Tuning a nanobody against ferrous iron transport protein A

The most distinctive residue of this site was a phenylalanine, presented on a strand beside a helix that carried a methionine and a lysine. The target was bacterial ferrous iron transport protein A, and the binder was a 117-residue nanobody. All the structures here were modelled, and every gain, loss or tie was a computed estimate, with nothing measured.

Target sequence: MGDGLRSGDGLRSLAVGERASVIGFKEGTKHYRQKLLAMGLTPGAEITVVRVAPLGDPVEIKVRGFSLSLRKDEADALKIERLAP

Starting nanobody: QVQLQESGGGLVQPGGSLRLSCAASGSVSSIDVAGWYRQAPGKQREPVAISRLGEKDSYAEPVKGRFTISRDNAQNKVYLQMNSLKPEDTAVYYCWLLGPGETPVSWGQGTQVTVSS

Predicted complex (target, then binder):
Amino acid sequence: MGDGLRSGDGLRSLAVGERASVIGFKEGTKHYRQKLLAMGLTPGAEITVVRVAPLGDPVEIKVRGFSLSLRKDEADALKIERLAP
Amino acid sequence: QVQLQESGGGLVQPGGSLRLSCAASGSVSSIDVAGWYRQAPGKQREPVAISRLGEKDSYAEPVKGRFTISRDNAQNKVYLQMNSLKPEDTAVYYCWLLGPGETPVSWGQGTQVTVSS
């Protein structure tokens, strides 16, 4: 159980291999928005979690055919929606 | 603010090679994230190659093994070596550079690559 009220709505809460869609960016994260958009993390993009390091930083994902490593703050800036298997 | 200038595009036959160059016109002492993007007619701009300081380079699947991103941080230049070109590589190619910090990104005008018989 833990303190996971926030874990279900963030990228770092996904299991390895789980798919999600980017639906936007969290409030207060404007300065990460340009970087994430430029790396292909646009609304509607599908992502797959490849690896989550033991401390949740970095998170490796696959998006648009790329493997990208996201830092904790970058990963936490994304709003995502899980996709069915 | 960093302004970007792409060059090196042109018309080439399938199987050919081109080397794209990207020069920053602003003061950028180093490049944290460097990328090449392309936009084919009627399609959205898509990433092609991304180099992140301290990480291994990433490539889009259609270009993996054929394209190589490289950089010269001392001169604030980034290159894209494109080998074994195919007609589907036809697009306007743009570079994108982000130095340390949160400097706003400005797209350049791009350089046209046309692969045709």

Numbering runs sequentially along each chain, without an antibody scheme. In the starting model, the nanobody's P47, I50, S58 and A60 gathered around that phenylalanine, target F66. Its Y37, W96, L98 and E102 lay along the target helix, at A38, K35 and H31. Each candidate was built on the best design so far, called the working design, and compared with it.

The first candidate was P104L in CDR3, and the predicted binding verdict was neutral. The proline had only grazed target Q34, and leucine found no lasting contact. Nanobody V105 gained packing on target Q34 and A38, and Y37 a hydrogen bond to the target's G40 backbone, but these brought no clear benefit. The starting sequence stayed.

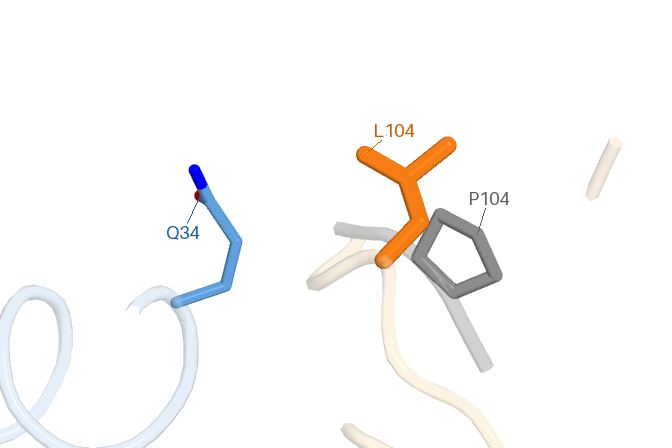
P104L near target Q34, with the old side chain in gray, the new one in orange and target residues in blue. Only one of the repeated predictions is pictured each time, with dashes for its possible hydrogen bonds; the text goes by what most predictions agree on, which may be fewer bonds.

With E55F in CDR2, predicted affinity rose, and this became the working design. The glutamate had rested against target S69 alone, whereas phenylalanine also reached P58 and R71. An aromatic face suits both a proline ring and the flat end of an arginine, which probably outweighed the loss of nanobody E102's contact with target H31.

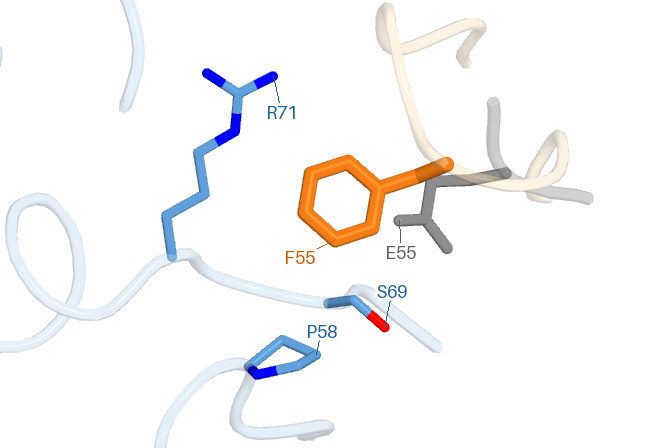
E55F with target P58, S69 and R71.

Placing S58Y in CDR2 shifted modelled binding sharply downward, so it was dropped. The serine had sat against target F66 while hydrogen bonding to the backbone of S67. With tyrosine, the complex could not be modelled reliably. A large ring may simply not have fitted so close to the target strand.

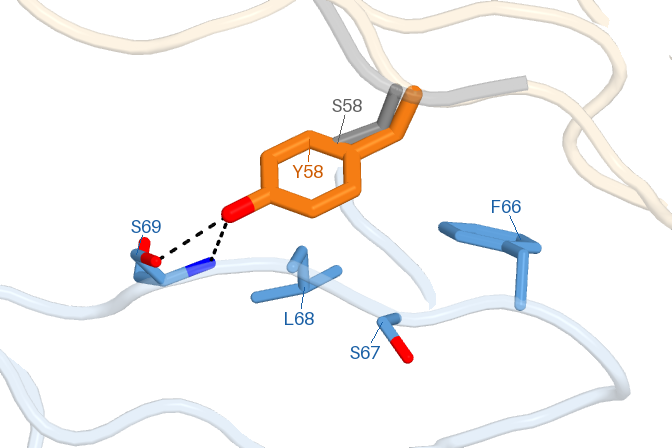
S58Y beside the target strand from F66 to S69.

For D32Y in CDR1, the computed verdict was strongly unfavorable, and the aspartate stayed. It had formed a salt bridge with target K35, despite lying near the like-charged E74. The tyrosine version had no dependable binding pose, suggesting that pairing with the lysine mattered more than relieving that repulsion.

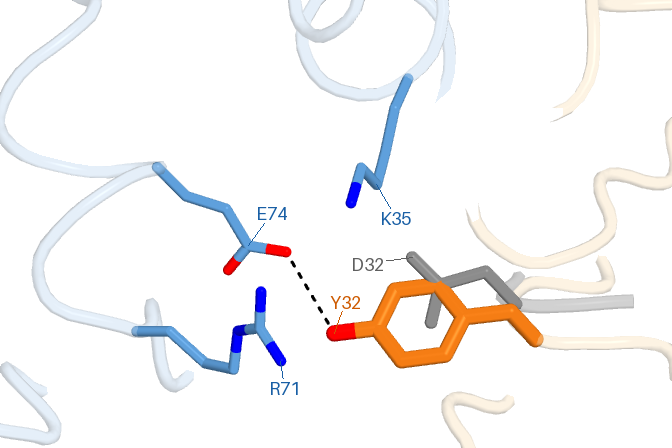
D32Y with target K35, R71 and E74.

When the nanobody carried S58L, its expected affinity fell, and the mutation was discarded. Again the model gave no trustworthy placement. Leucine's side chain cannot hydrogen bond to the target's S67 backbone, and its bulk may have crowded the spot beside F66.

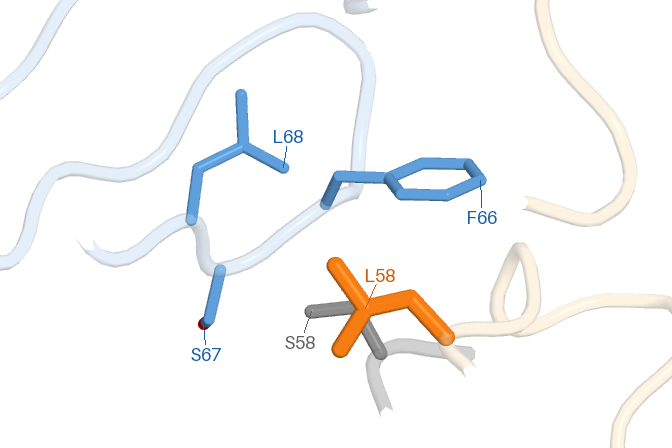
S58L with target F66, S67 and L68.

I50P in CDR2 moved predicted binding far in the unfavorable direction and was not kept. Isoleucine had bridged target M39 and F66, joining the helix and strand parts of the site. The proline version's pose was uncertain. Proline has less reach and lacks a backbone NH, so it may have both removed packing and distorted the nanobody's own strand.

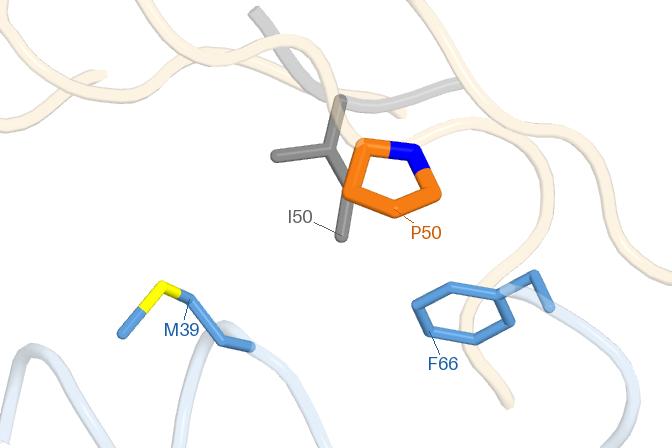
I50P with target M39 and F66.

The next candidate combined D32I with L98W in CDR3, and the modelled verdict was much worse, so neither was retained. Nanobody D32 had paired with target K35, while L98 lay against Q34 and K35. No convincing complex emerged. Losing the salt bridge would fit the D32Y result, but the bulky tryptophan could also have been responsible.

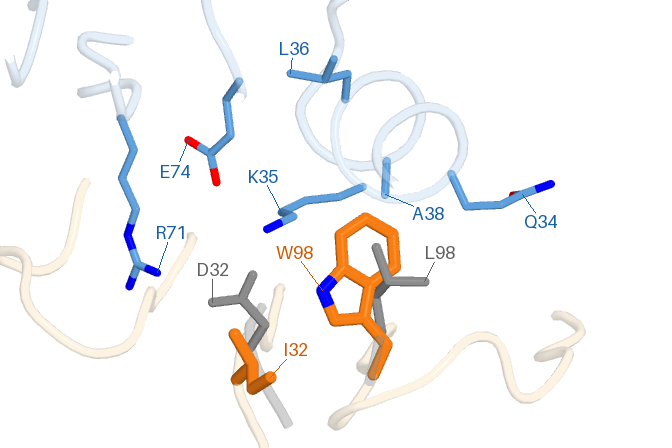
L98W and D32I overlaid on the working design's pose, with target residues including Q34, K35, A38 and E74.

With Y59R in CDR2, predicted affinity held steady, and the working design was unchanged. Tyrosine and arginine each only brushed target F66, so this side chain seemed peripheral enough to tolerate a new shape and charge.

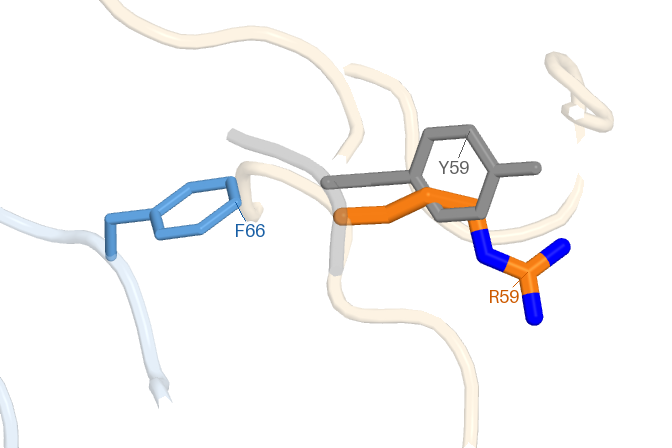
Y59R near target F66.

L98V, placed in the working design, left computed binding about where it was and was set aside. The shorter valine kept contact with target K35 but no longer reached Q34. Elsewhere, nanobody E102 regained target H31, while the L53 backbone lost a hydrogen bond to target R71. A smaller aliphatic residue was apparently adequate here.

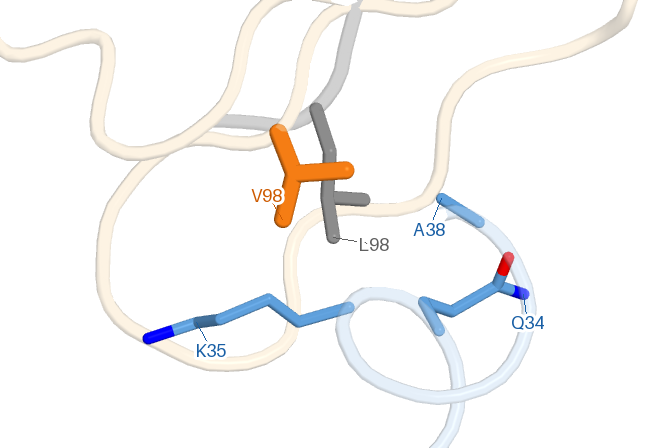
L98V with target Q34, K35 and A38.

Looking at G101V in CDR3, the prediction was neutral, so glycine remained. Neither residue held on to the target. Nanobody R52 moved clear of the like-charged target R71, and L53 lost its backbone hydrogen bond to that residue, possibly offsetting changes.

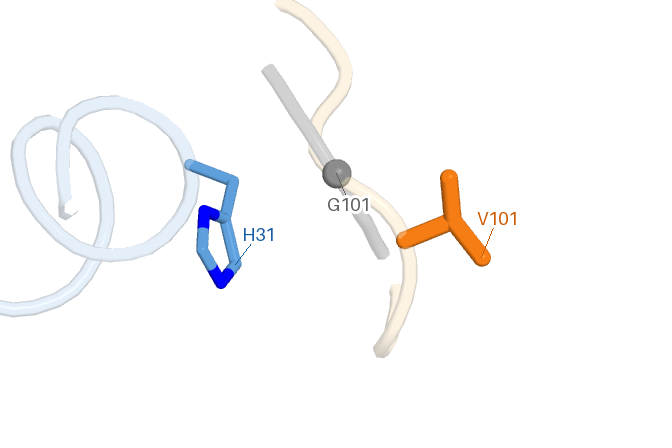
G101V with target H31.

Once the nanobody carried R52I in CDR2, expected affinity dropped steeply, and the mutation was rejected. The arginine had packed against target M39, hydrogen bonded to the S69 backbone and formed a salt bridge with E74, although it sat near the positive K35 and R71. Isoleucine gave no reliable pose, plausibly because it offered nothing to the polar groups around it.

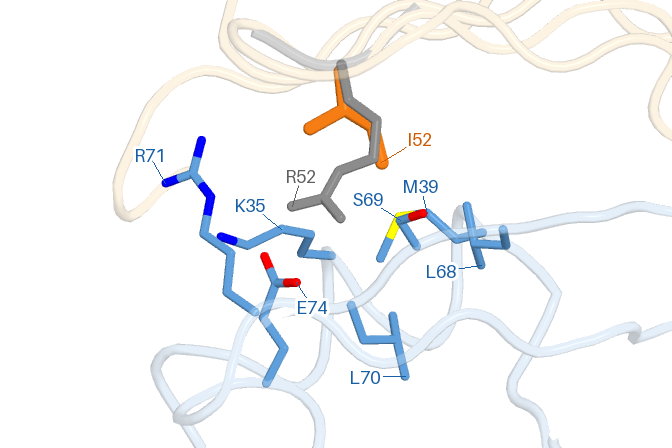
R52I overlaid on the working design's pose, with target residues including K35, M39, S69, R71 and E74.

Introducing R52H and G101R together left predicted binding essentially level, and neither was carried forward. Histidine preserved the contacts with target M39 and the S69 backbone, and hydrogen bonded to R71 and E74 without the like-charge crowding. Nanobody R101, like the glycine, had no steady partner. This suggested that position 52 could do without a salt bridge if it still made hydrogen bonds.

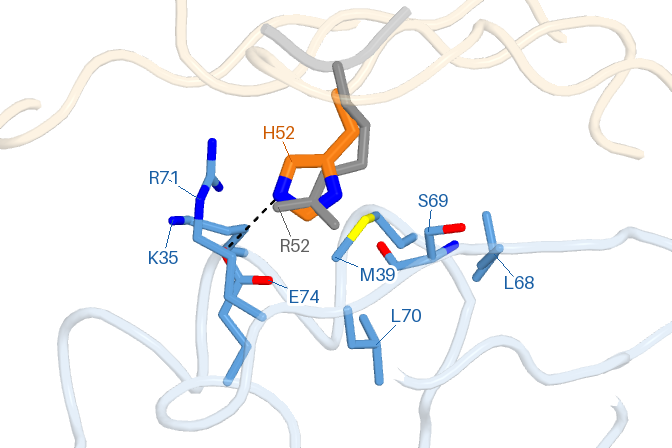
R52H among target K35, M39, S69, R71 and E74.

For P104T, the computed verdict was strongly favorable, and it joined E55F in the working design. The proline now had no stable target contact, whereas threonine settled against Q34. Nanobody W96, T103 and V105 gained packing on target M39, H31 and A38 respectively, though L53 lost its backbone hydrogen bond to R71. Removing proline was unlikely to be the whole explanation, since leucine had not helped earlier. The compact, polar threonine perhaps suited the glutamine and seated CDR3 better along the helix.

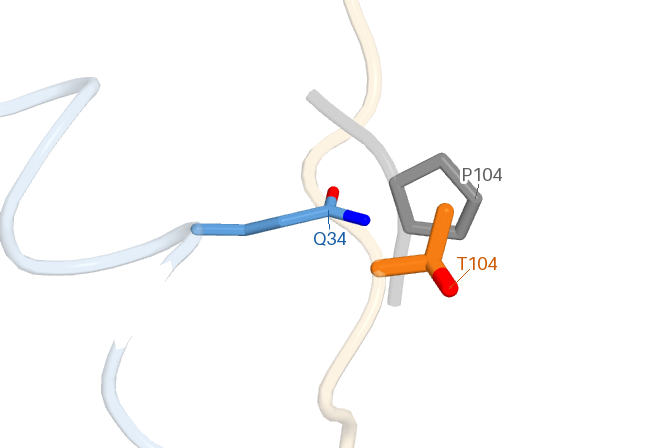
P104T beside target Q34.

With T103S in CDR3, modelled affinity stayed about the same, so threonine was retained. Both residues lay against target H31, implying that the methyl group added little.

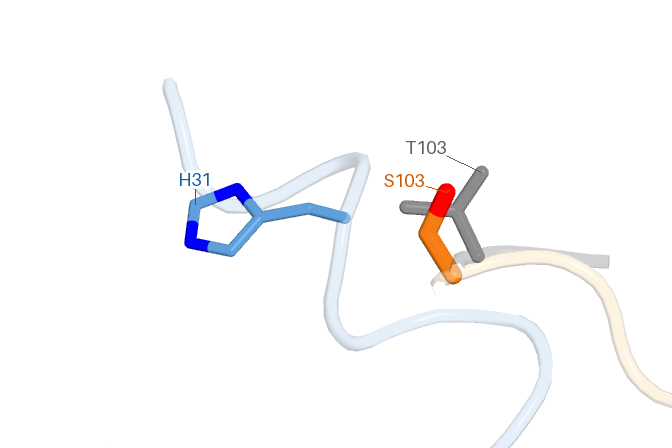
T103S beside target H31.

Putting E102T into the working design made no real difference to predicted binding, and it was not adopted. The glutamate had no persistent target contact by this point, and threonine made none either.

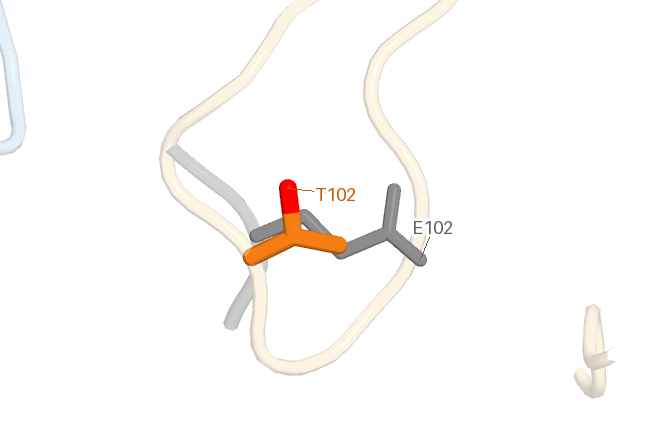
E102T, with no target residue close enough to draw.

Taking S58N and T103N together, the predicted verdict was unfavorable, and both were dropped. Nanobody N58 kept the F66 packing and S67 backbone hydrogen bond and added packing on S67, while N103 still touched target H31. However, nanobody V33 lost contact with target M39. A slight displacement by the larger residue at 58 would fit the tyrosine and leucine results, but the two mutations could not be separated.

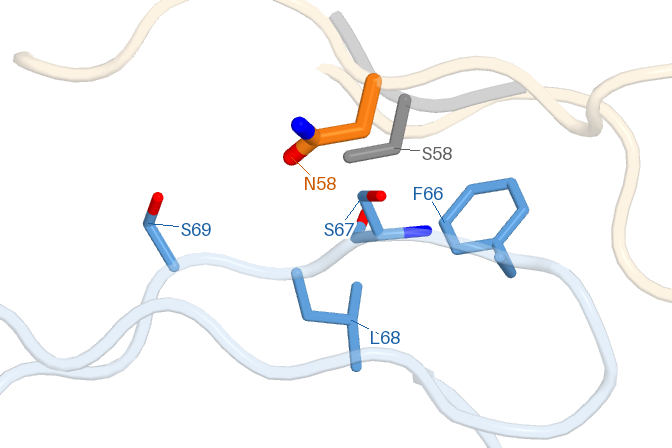
S58N beside the target strand from F66 to S69.

When the nanobody carried G99L in CDR3, its computed affinity hardly moved, and glycine stayed. Neither residue engaged the target, so the extra hydrophobic surface had nothing there to cover.

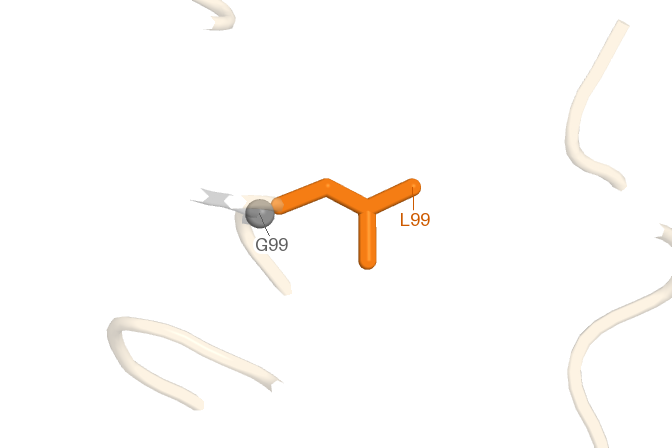
G99L, with no target residue near enough to be shown.

R52Y and Y59M, placed together, shifted predicted binding favorably, and both were kept. Tyrosine at 52 gave up the salt bridge and the hydrogen bond to the target's S69 backbone, but packed against K35, M39 and E74 and hydrogen bonded to both K35 and E74. An uncharged hydroxyl can serve either charge without repelling the lysine as arginine could. Methionine at 59 only skimmed target F66, much as the old tyrosine had. The contacts pointed to position 52, although neither mutation was tested alone.

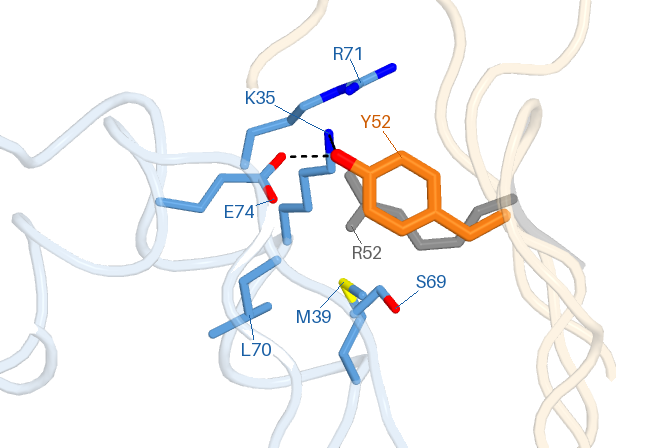
R52Y with target residues including K35, M39, R71 and E74.

That candidate was the best overall. It carried R52Y, E55F, Y59M and P104T, had a confidently modelled interface, and was predicted to bind far better than the starting nanobody.

Final nanobody: QVQLQESGGGLVQPGGSLRLSCAASGSVSSIDVAGWYRQAPGKQREPVAISYLGFKDSMAEPVKGRFTISRDNAQNKVYLQMNSLKPEDTAVYYCWLLGPGETTVSWGQGTQVTVSS

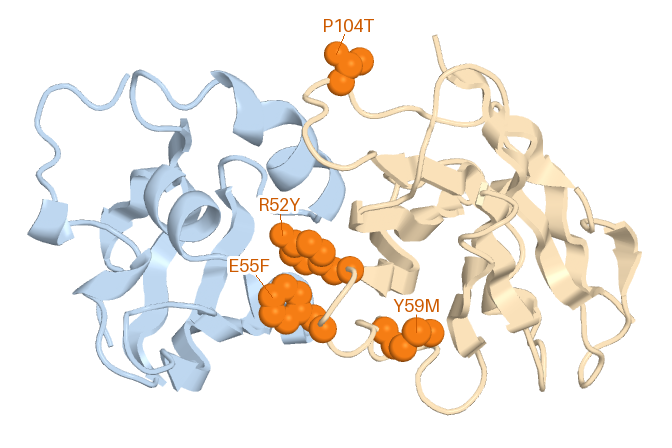
The whole final complex, with the target in pale blue, the nanobody in pale orange and the side chains that differ from the start as orange spheres.

For this target, the predictions favored hydrophobic cover over F66, M39 and A38, supplied by nanobody V33, Y37, P47, I50, A60, W96, V105 and W107. They also favored a small hydrogen-bonding serine at 58 against the target strand, and an aspartate at 32 to meet target K35. Position 52 did best with an aromatic residue able to hydrogen bond to both K35 and E74, and position 55 with a ring lying across target P58, S69 and R71. Along the target helix, the models preferred threonine at 104 against Q34, and accepted leucine or valine at 98 and threonine or serine at 103.

The changes to avoid, by the same predictions, were larger side chains at nanobody position 58, proline at 50, loss of the acid at 32 and a purely aliphatic residue at 52. Positions 59, 99, 101 and 102 had little hold on the target, and the single mutations tried there brought no predicted gain.